# Editing a minibinder against ribonuclease VapC

The target was ribonuclease VapC from Thermoprotei: MTSYTEKVVIDTSYFVAYLNKRDRHHAEALKLSKVLENYHPYITDHILDELVTYFSYRVDRRHAASVAEAILKKIDEGGLDIVLADREILTQALTYLKKYDRDLSFTDCITLATMDQLATSHILTFDSDFDNVTLLKTRKRVVNIRWLY

The starting design was a 66-residue minibinder: SRARRLNQALFEKYNEKLRREGIELSISQKEAMVDEIADVVELADPGTPDSEIYRLAQKVYDKFTQ

This is the structural model for those sequences.
């Protein structure tokens, strides 16, 4: 086997499921946390934003900050990487937005543009929005790794 | 969209079927199977009933597991 570790982009729905034991996907998220050990995992800054917003409204601001601090610590330890949406990513995301205008949020389009930059077709999500998307740069179909395990 | 809904339903169905039947495919085989199922959905005429799409997806599953 090669030494190359496959990159995967993780979206908000995975983290929500992992952190909330009442989420209908919680058990699957726990199993997939072990699968992630075989990947080089990434998030976008927009995913961090969504997580903080989600927990701020569902629990409180102290809990939301604690979630964000844990993610930042994981990044500091090298267990997760973050990609910031620069002008190049934002421009590519607008191309996706124009192409898939009915099905994808702008955050989803930033995720796709980030996958283009990372040269990966792999995502981890519980959201069905990515189940019929082809990347514009590589022309590869997005693969949700939940379906491989 | 219809394609998104069908893809999710079919991917869930056949991933569960592999587990229930105890069939181990390599990751690359699973990826290829998921891709071919997605092709069935993408290439279907808009008027094709869902039941026909499910039948064609079953043939893909059979190809990879038999």
């Amino acid at each position: 086997m090669t030494s190359y570790t496959e990159k995967v982009v993780i979206d908000t729905s995975y983290f929500v499921a992992y952190l909330n034991k009442r989420d209908r996907h919680h058990a699957e998220a726990l199993k997939l946390s072990k699968v992630l050990e075989n990947y080089h995992p990434y998030i976008t800054d927009h995913i961090l934003d969504e997580l903080v917003t989600y927990f701020s409204y569902r629990v409180d601001r102290r809990h939301a900050a604690s979630v964000a601090e844990a993610i930042l610590k994981k990044i500091d330890e090298g267990g997760l990487d973050i990609v910031l949406a620069d002008r190049e990513i934002l421009t590519q995301a607008l191309t996706y937005l124009k192409k898939y205008d009915r099905d994808l949020s702008f955050t989803d389009c930033i995720t796709l543009a980030t996958m283009d930059q990372l040269a990966t077709s792999h995502i981890l999500t519980f959201d069905s929005d990515f189940d019929n998307v082809t990347l514009l740069k590589t022309r590869k179909r997005v693969v949700n790794i939940r379906w491989l395990y | 969209s219809r394609a998104r809904r069908l893809n999710q339903a079919l991917f869930e169905k056949y991933n569960e079927k592999l587990r229930r039947e105890g069939i181990e495919l390599s990751i690359s085989q699973k990826e290829a199977m998921v891709d071919e199922i997605a092709d069935v959905v993408e290439l279907a005429d808009p008027g094709t009933p869902d039941s026909e799409i499910y039948r064609l997806a079953q043939k893909v599953y059979d190809k990879f597991t038999q």

The binder's first helix lay against the target's Ser128, Asp129, Asp131 and Trp147. Its second helix reached the target's Arg141, Val143, Leu148 and Tyr149. All structures and binding changes here came from computational prediction rather than measurement.

Each step edited the baseline, meaning the best design so far, and was compared with it. Every edited residue belonged to the binder. Residues numbered above 100 are the target's, and lower numbers are the binder's unless stated otherwise.

## Step 1: phenylalanine 11 to methionine, glutamate 12 to serine

In the first helix, Phe11 rested against Asp131 and Trp147, and Glu12 also touched Trp147. With both edits, predicted affinity was higher, and this design became the baseline.

Met11 and Ser12 both stayed on Trp147. Met11 no longer touched Asp131, and Asn7 moved its hydrogen bond from that residue's backbone to its side chain. Flexible methionine may have fitted the tryptophan ring more easily, though neither edit was tested alone.

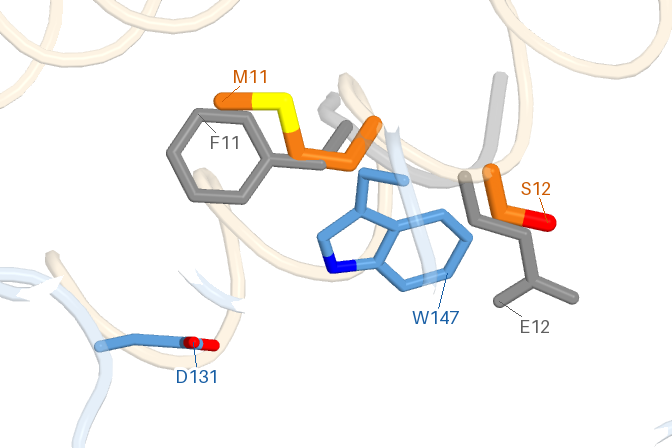
Phenylalanine 11 to methionine and glutamate 12 to serine near Asp131 and Trp147, with old side chains gray, new ones orange and target residues blue. Each close-up shows one of several predicted models, with close polar atoms joined by dashes; some don't hold up in repeat predictions, and the text doesn't count them.

## Step 2: alanine 3 to methionine, arginine 4 to tyrosine, asparagine 15 to glutamine

Ala3 grazed Asn132, and Asn15 brushed Arg146, Trp147 and Tyr149. Arg4 touched Ser128, formed salt bridges with Asp103 and Asp129, and hydrogen-bonded to the Asp129 backbone. The variant scored below the baseline.

Met3 settled against Asn132, Tyr4 hydrogen-bonded to Arg102, and Gln15 to the Arg146 backbone. These additions probably could not repay the loss of a positive charge between the aspartates.

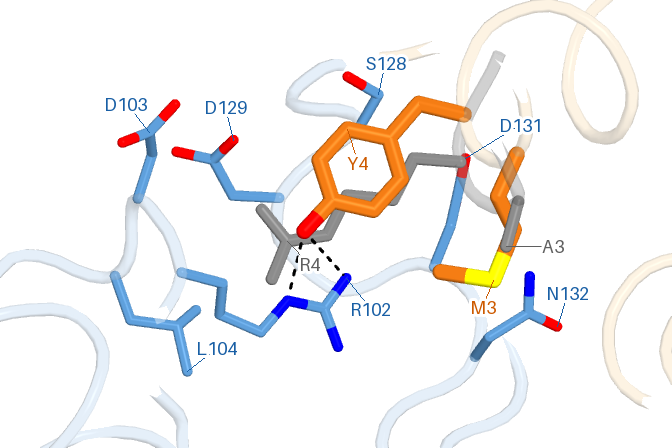
Arginine 4 to tyrosine and alanine 3 to methionine, with target residues including Arg102, Asp103, Asp129 and Asn132.

## Step 3: isoleucine 27 to tyrosine

Ile27, in the second helix, lay against Tyr149. The edit was predicted to weaken binding.

Tyr27 touched Leu148 and Tyr149 and hydrogen-bonded to the target's Tyr39 and His122, while Val34 gained contact with Trp147 and Leu148. However, Arg4 lost its packing against Asp103 and sat near the like-charged Arg102. The larger ring may have shifted the binder, so that local gains carried a distant cost.

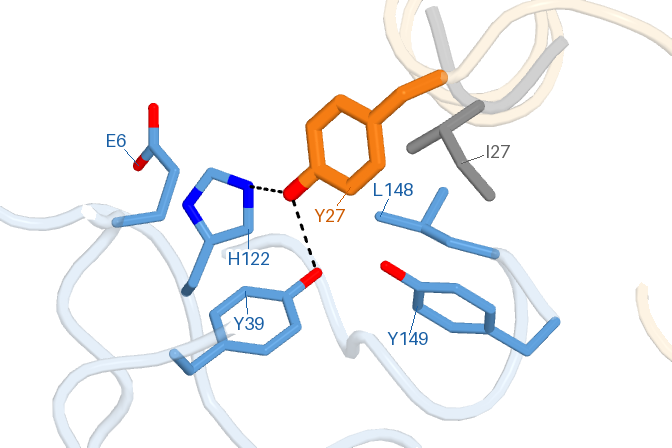
Isoleucine 27 to tyrosine, with target residues including Tyr39, His122, Leu148 and Tyr149.

## Step 4: arginine 4 to asparagine, serine 12 to glutamate

Arg4 paired with Asp103 and Asp129, and Ser12 touched Trp147. The predicted effect was negative.

Asn4 hydrogen-bonded to Asn132 and the Ser128 backbone, and the restored Glu12 stayed on Trp147. As in step 2, a neutral residue gave up the salt bridges, a likely cost, although the glutamate may have contributed.

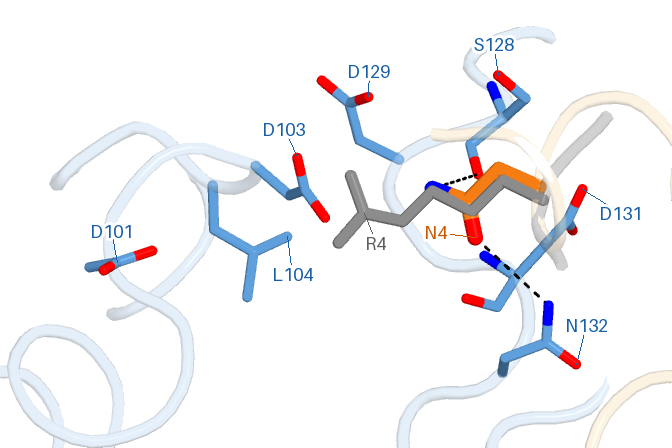
Arginine 4 to asparagine, with target residues including Asp103, Ser128, Asp129 and Asn132.

## Step 5: methionine 11 to leucine, aspartate 39 to asparagine

Met11 lay on Trp147, and Asp39, in the second helix, formed a salt bridge with Arg141. Together the edits gave a predicted loss.

Leu11 still touched Trp147, while Asn39 held Arg141 by a hydrogen bond alone. Asparagine has aspartate's shape without its charge, so weaker attraction was a plausible cause, though branched leucine may also have fitted less well.

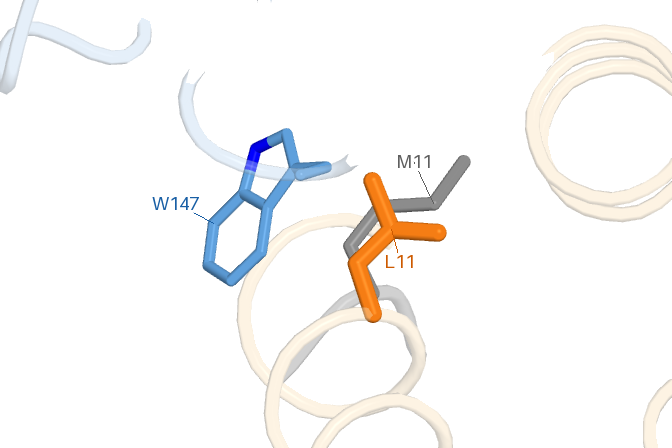
Methionine 11 to leucine beside the target's Trp147.

## Step 6: glutamine 8 to asparagine, methionine 11 to phenylalanine, valine 34 to alanine

Gln8 touched Ser128, Met11 touched Trp147, and Val34 only skimmed Trp147 and Leu148. This variant scored far below the baseline.

It could not be placed reliably on the target, leaving no new contacts to interpret. Phe11 had been compatible with the starting interface, which cast some suspicion on the shortened side chains at 8 and 34.

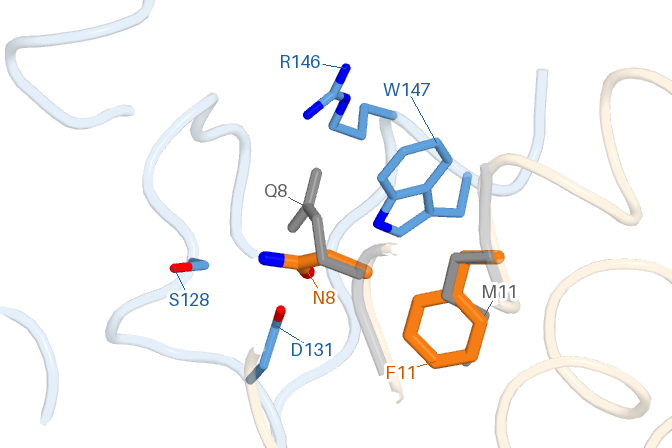
Glutamine 8 to asparagine and methionine 11 to phenylalanine, laid onto the earlier design's pose near Ser128, Asp131, Arg146 and Trp147.

## Step 7: alanine 3 to isoleucine

Ala3, near the start of the first helix, only just reached Asn132. The edit was predicted to strengthen binding and was carried forward.

Ile3 packed against Asn132, although Arg4 lost its packing against Asp103. The larger side chain probably covered surface that a methyl group had left open. Methionine had made the same contact in step 2, where the accompanying edits may have hidden any benefit.

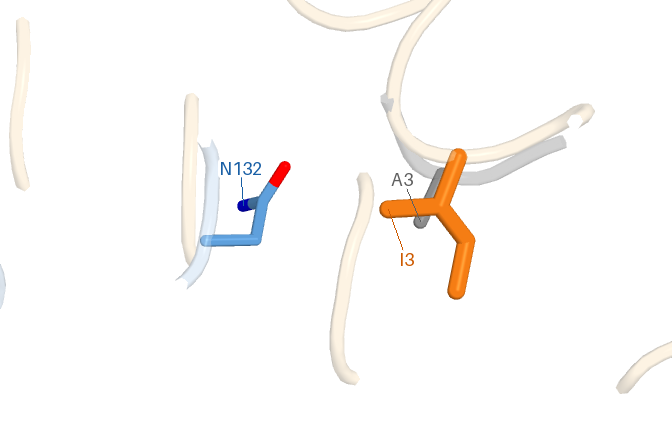
Alanine 3 to isoleucine beside the target's Asn132.

## Step 8: asparagine 7 to histidine, valine 34 to tyrosine

Asn7 lay against Asp131 and hydrogen-bonded to it, while Val34 had slight contact with Trp147 and Leu148. Predicted affinity was much lower.

His7 kept the hydrogen bond and added Asn132, Tyr34 pressed on Trp147 and Leu148, and Asn15 gained Trp147. But Arg4 and Gln8 both lost Ser128, and Gln8 lost its hydrogen bond to Asp131. The bulky rings may have pried part of the first helix away.

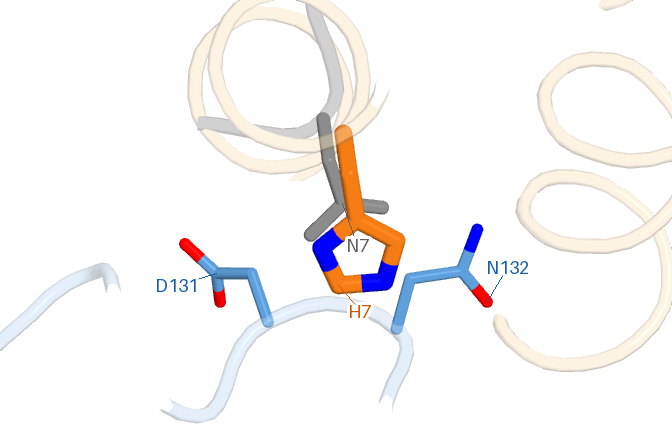
Asparagine 7 to histidine beside the target's Asp131 and Asn132.

## Step 9: glutamine 8 to alanine, serine 12 to proline

Gln8 touched Ser128 and hydrogen-bonded to Asp131, and Ser12 sat on Trp147. The result was a large predicted loss.

Ala8 made no lasting contact, and Asn7 also lost its hydrogen bond to Asp131. Pro12 still touched Trp147, but proline lacks the backbone NH that a helix needs. Lost polar contacts, a distorted helix or both could have been responsible.

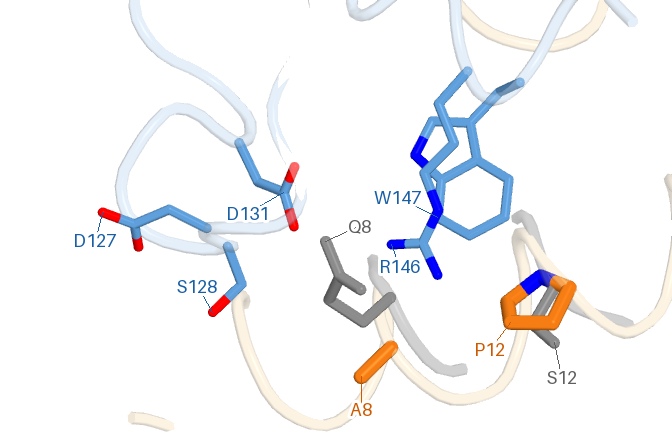
Glutamine 8 to alanine and serine 12 to proline, with target residues including Ser128, Asp131 and Trp147.

## Step 10: isoleucine 27 to valine, alanine 38 to histidine

Along the second helix, Ile27 met Tyr149 and Ala38 met Arg141. The pair was predicted to weaken binding sharply.

Val27 touched Leu148 and Tyr149. His38 stayed on Arg141 and extended to Asp131, which lost its hydrogen bonds from Asn7 and Gln8. The histidine may have crowded out those partners, though its effect was not separated from the valine's.

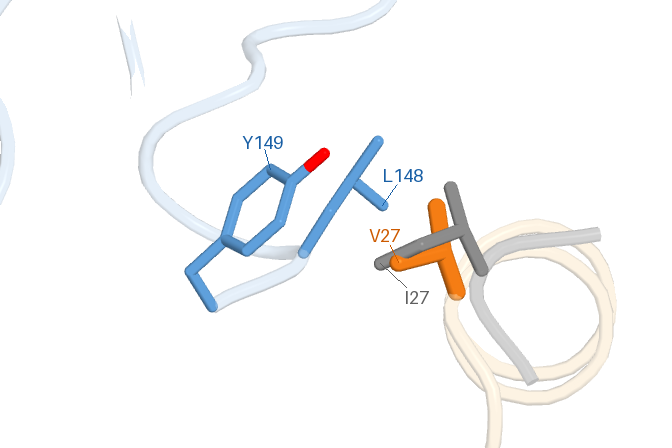
Isoleucine 27 to valine beside the target's Leu148 and Tyr149.

## Step 11: asparagine 7 to threonine, threonine 48 to valine, lysine 59 to glutamate

Asn7 touched and hydrogen-bonded to Asp131. Thr48, in a loop, and Lys59, in the third helix, had no consistent target contact. The combination gave a predicted gain and became the baseline.

Thr7 lay against both Asp131 and Asn132, now hydrogen-bonding to Asn132, and Asn15 gained contact with Trp147. A compact polar residue seemed to suit this spot. Val48 and Glu59 stayed off the interface but could have acted through the binder's fold or charge.

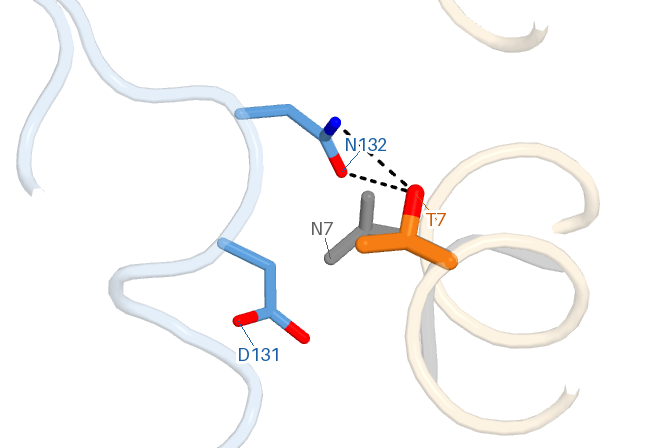
Asparagine 7 to threonine beside the target's Asp131 and Asn132.

## Step 12: lysine 30 to phenylalanine, glutamate 31 to tyrosine

Lys30 lay along Leu148 and hydrogen-bonded to its backbone. Glu31 hydrogen-bonded to His122 and touched Val143. The predicted effect was strongly negative.

No dependable binding arrangement emerged. Phenylalanine's side chain cannot donate lysine's hydrogen bond, and adjacent aromatic rings may have been too bulky here, but these were inferences from chemistry alone.

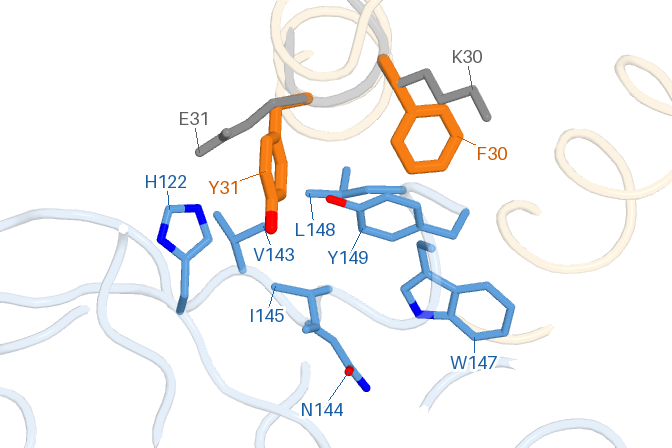
Lysine 30 to phenylalanine and glutamate 31 to tyrosine, laid onto the earlier design's pose near target residues including His122, Val143 and Leu148.

## Step 13: glutamate 31 to methionine, aspartate 35 to glutamate

Glu31 engaged His122 and Val143, while Asp35 held Arg141 through a salt bridge and a backbone hydrogen bond. The variant fell far below the baseline in predicted affinity.

Met31 touched His122 and Leu148 without hydrogen bonding. The longer Glu35 kept the salt bridge but not the backbone bond. Each edit thus removed a precisely oriented interaction, and either loss could have mattered.

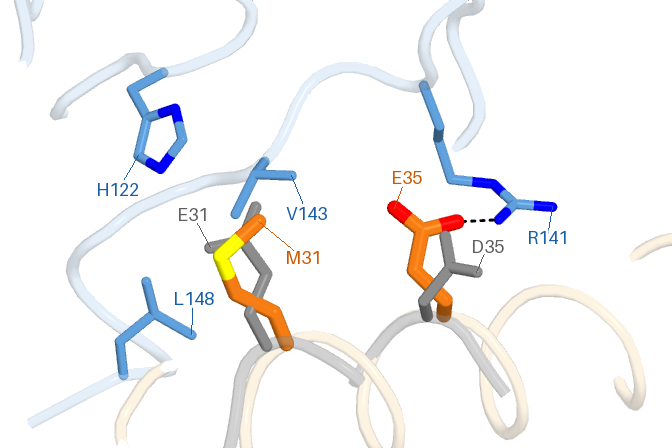
Glutamate 31 to methionine and aspartate 35 to glutamate, with His122, Arg141, Val143 and Leu148.

## Step 14: arginine 4 to serine, threonine 7 to glutamine, aspartate 35 to glutamine

Arg4 paired with Asp103 and Asp129, Thr7 touched Asp131 and Asn132, and Asp35 paired with Arg141. Predicted affinity dropped steeply.

The binder's position on the target became uncertain. Removing a charged anchor from each contacting helix was a likely reason, though the longer Gln7 may have added to it.

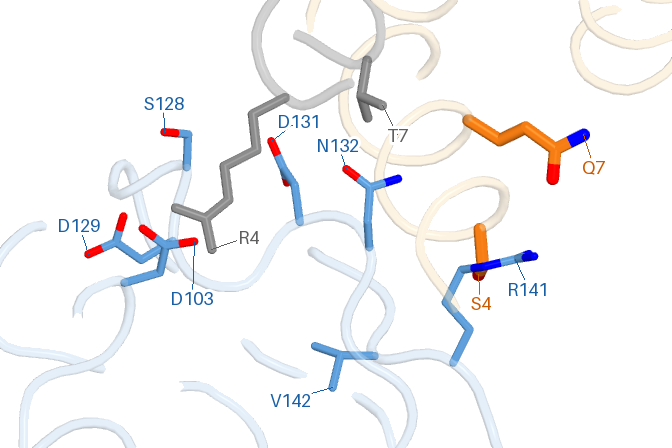
Arginine 4 to serine and threonine 7 to glutamine, laid onto the earlier design's pose near target residues including Asp103, Asp129, Asp131 and Asn132.

## Step 15: glutamate 31 to leucine

Glu31 rested on Val143 and hydrogen-bonded to His122. This single edit caused a large predicted loss.

Leu31 kept Val143 and added Leu148, but offered nothing to His122. Despite the hydrophobic neighbors, the position seemed to need glutamate's hydrogen bond or charge. That reading also fitted tyrosine and methionine in steps 12 and 13.

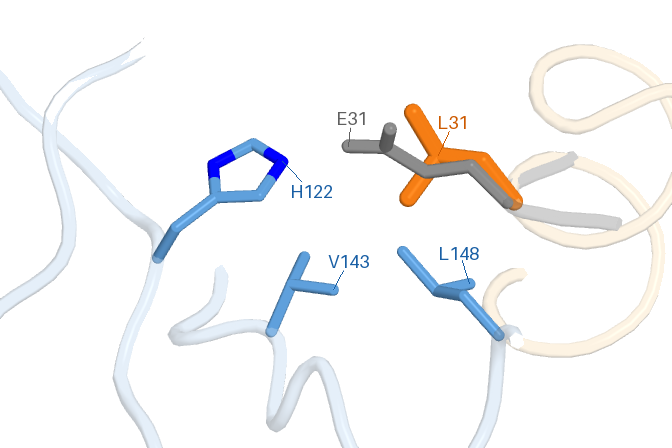
Glutamate 31 to leucine beside the target's His122, Val143 and Leu148.

## Step 16: isoleucine 27 to valine, lysine 30 to arginine, valine 34 to isoleucine

Ile27 touched Leu148 and Tyr149, Lys30 hydrogen-bonded to the Leu148 backbone, and Val34 grazed Trp147 and Leu148. The three edits scored below the baseline.

Val27 kept both partners, and Ile34 packed against Trp147. Arg30 lay on Leu148 and Tyr149 without the backbone bond, and Gln8 lost its bond to Asp131. Even these conservative swaps disturbed hydrogen bonding, which probably outweighed the added packing.

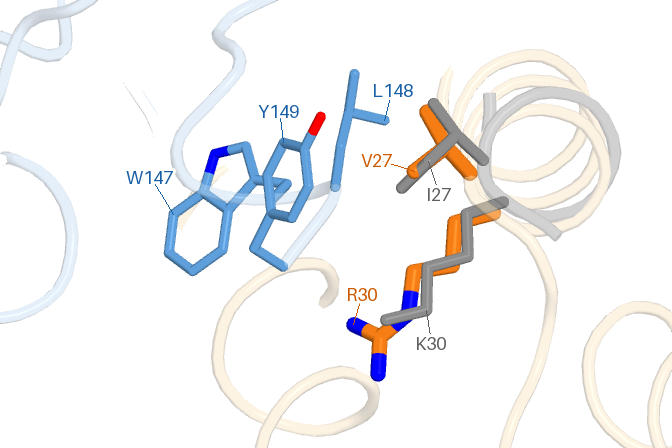
Lysine 30 to arginine and isoleucine 27 to valine, with Trp147, Leu148 and Tyr149.

## Step 17: aspartate 39 to tyrosine

Asp39 formed a salt bridge with Arg141. Predicted affinity was lower after the edit.

The binder's Tyr39 hardly reached Arg141. Aromatic rings can stack against arginine, but this one did not. As with asparagine in step 5, losing the negative charge was the likely cost.

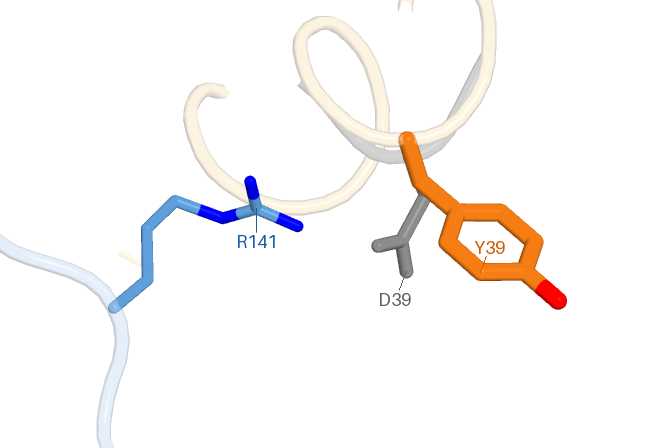
Aspartate 39 to tyrosine beside the target's Arg141.

## Step 18: alanine 38 to aspartate, aspartate 39 to glutamate

Ala38 sat against Arg141, and Asp39 paired with its charge. The edits were predicted to weaken binding greatly.

Asp38 hydrogen-bonded to Asn132, while Thr7 lost its packing there and Glu42 lost both packing and a hydrogen bond. Glu39 touched Arg141 without a salt bridge. Negative charge apparently helped only when correctly positioned, and a larger residue at 38 again seemed to displace other contacts.

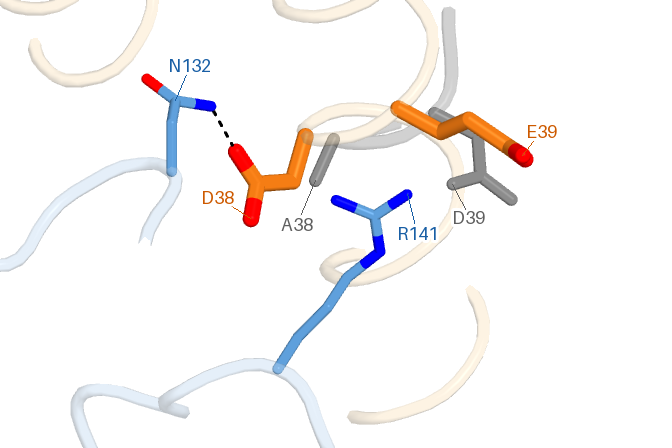
Alanine 38 to aspartate and aspartate 39 to glutamate, with Asn132 and Arg141.

## Step 19: isoleucine 3 to arginine, threonine 7 to arginine, serine 12 to arginine

Ile3 touched Asn132, Thr7 touched Asp131 and hydrogen-bonded to Asn132, and Ser12 lay on Trp147. The variant scored far below the baseline.

Arg3 found no stable partner. Arg7 and Arg12 retained their packing but approached Arg141 and Arg146, respectively. Glu42 lost its salt bridge to Arg141, although Arg19 gained a hydrogen bond to the Tyr149 backbone. Repulsion between positive charges probably contributed.

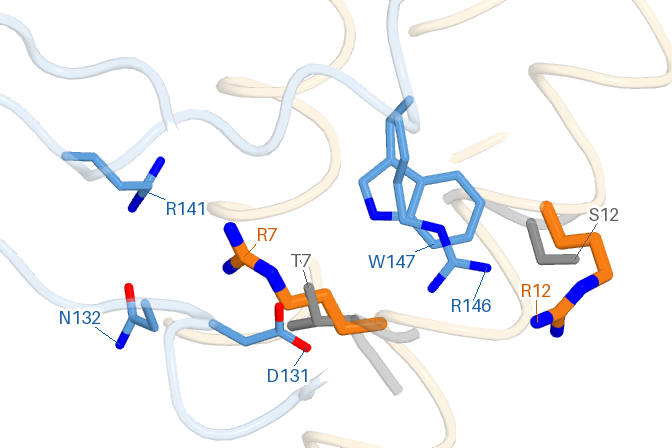
Threonine 7 to arginine and serine 12 to arginine, with Asp131, Asn132, Arg141, Arg146 and Trp147.

## The resulting design

The best design came from step 11: SRIRRLTQALMSKYNEKLRREGIELSISQKEAMVDEIADVVELADPGVPDSEIYRLAQEVYDKFTQ

It carried Met11 and Ser12 from step 1, Ile3 from step 7, and Thr7, Val48 and Glu59 from step 11. Its predicted affinity was far higher than the starting design's, and its interface was modelled with confidence, although Arg19 sat near the target's like-charged Lys31.

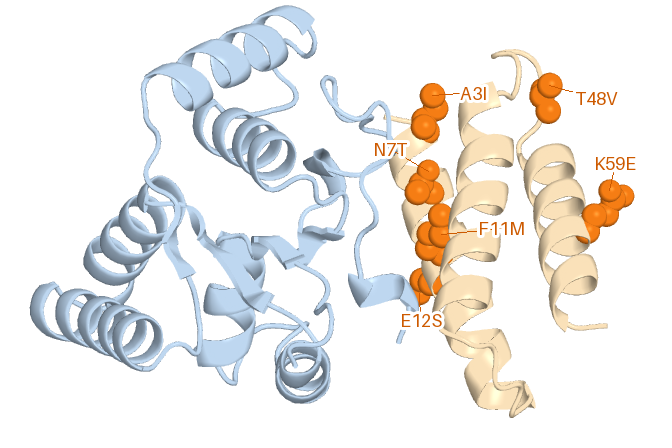
The final complex, with the target pale blue, the binder pale orange and side chains that differ from the start as orange spheres.

## What this target wants from a binder

On the first helix, the predictions favored arginine at 4 for Asp103 and Asp129, isoleucine at 3 and compact threonine at 7 for Asn132, and glutamine at 8 for Ser128 and Asp131. Methionine at 11 and serine at 12, favored as a pair, joined Asn15 against Trp147.

On the second helix, they favored isoleucine at 27 against Leu148 and Tyr149, lysine at 30 for the Leu148 backbone, and glutamate at 31 for His122. Arg141 was best met by short aspartates at 35 and 39, together with Glu42 and a small alanine at 38.

The predictions disfavored neutralizing those charged anchors, adding bulk at 27, 34 or 38, putting proline in the first helix, and placing arginines near Arg141 or Arg146. Only the preferences at 3, 27, 31 and 39 were tested by single edits, so the rest were less certain. Added packing generally failed to compensate when an existing salt bridge or hydrogen bond was lost.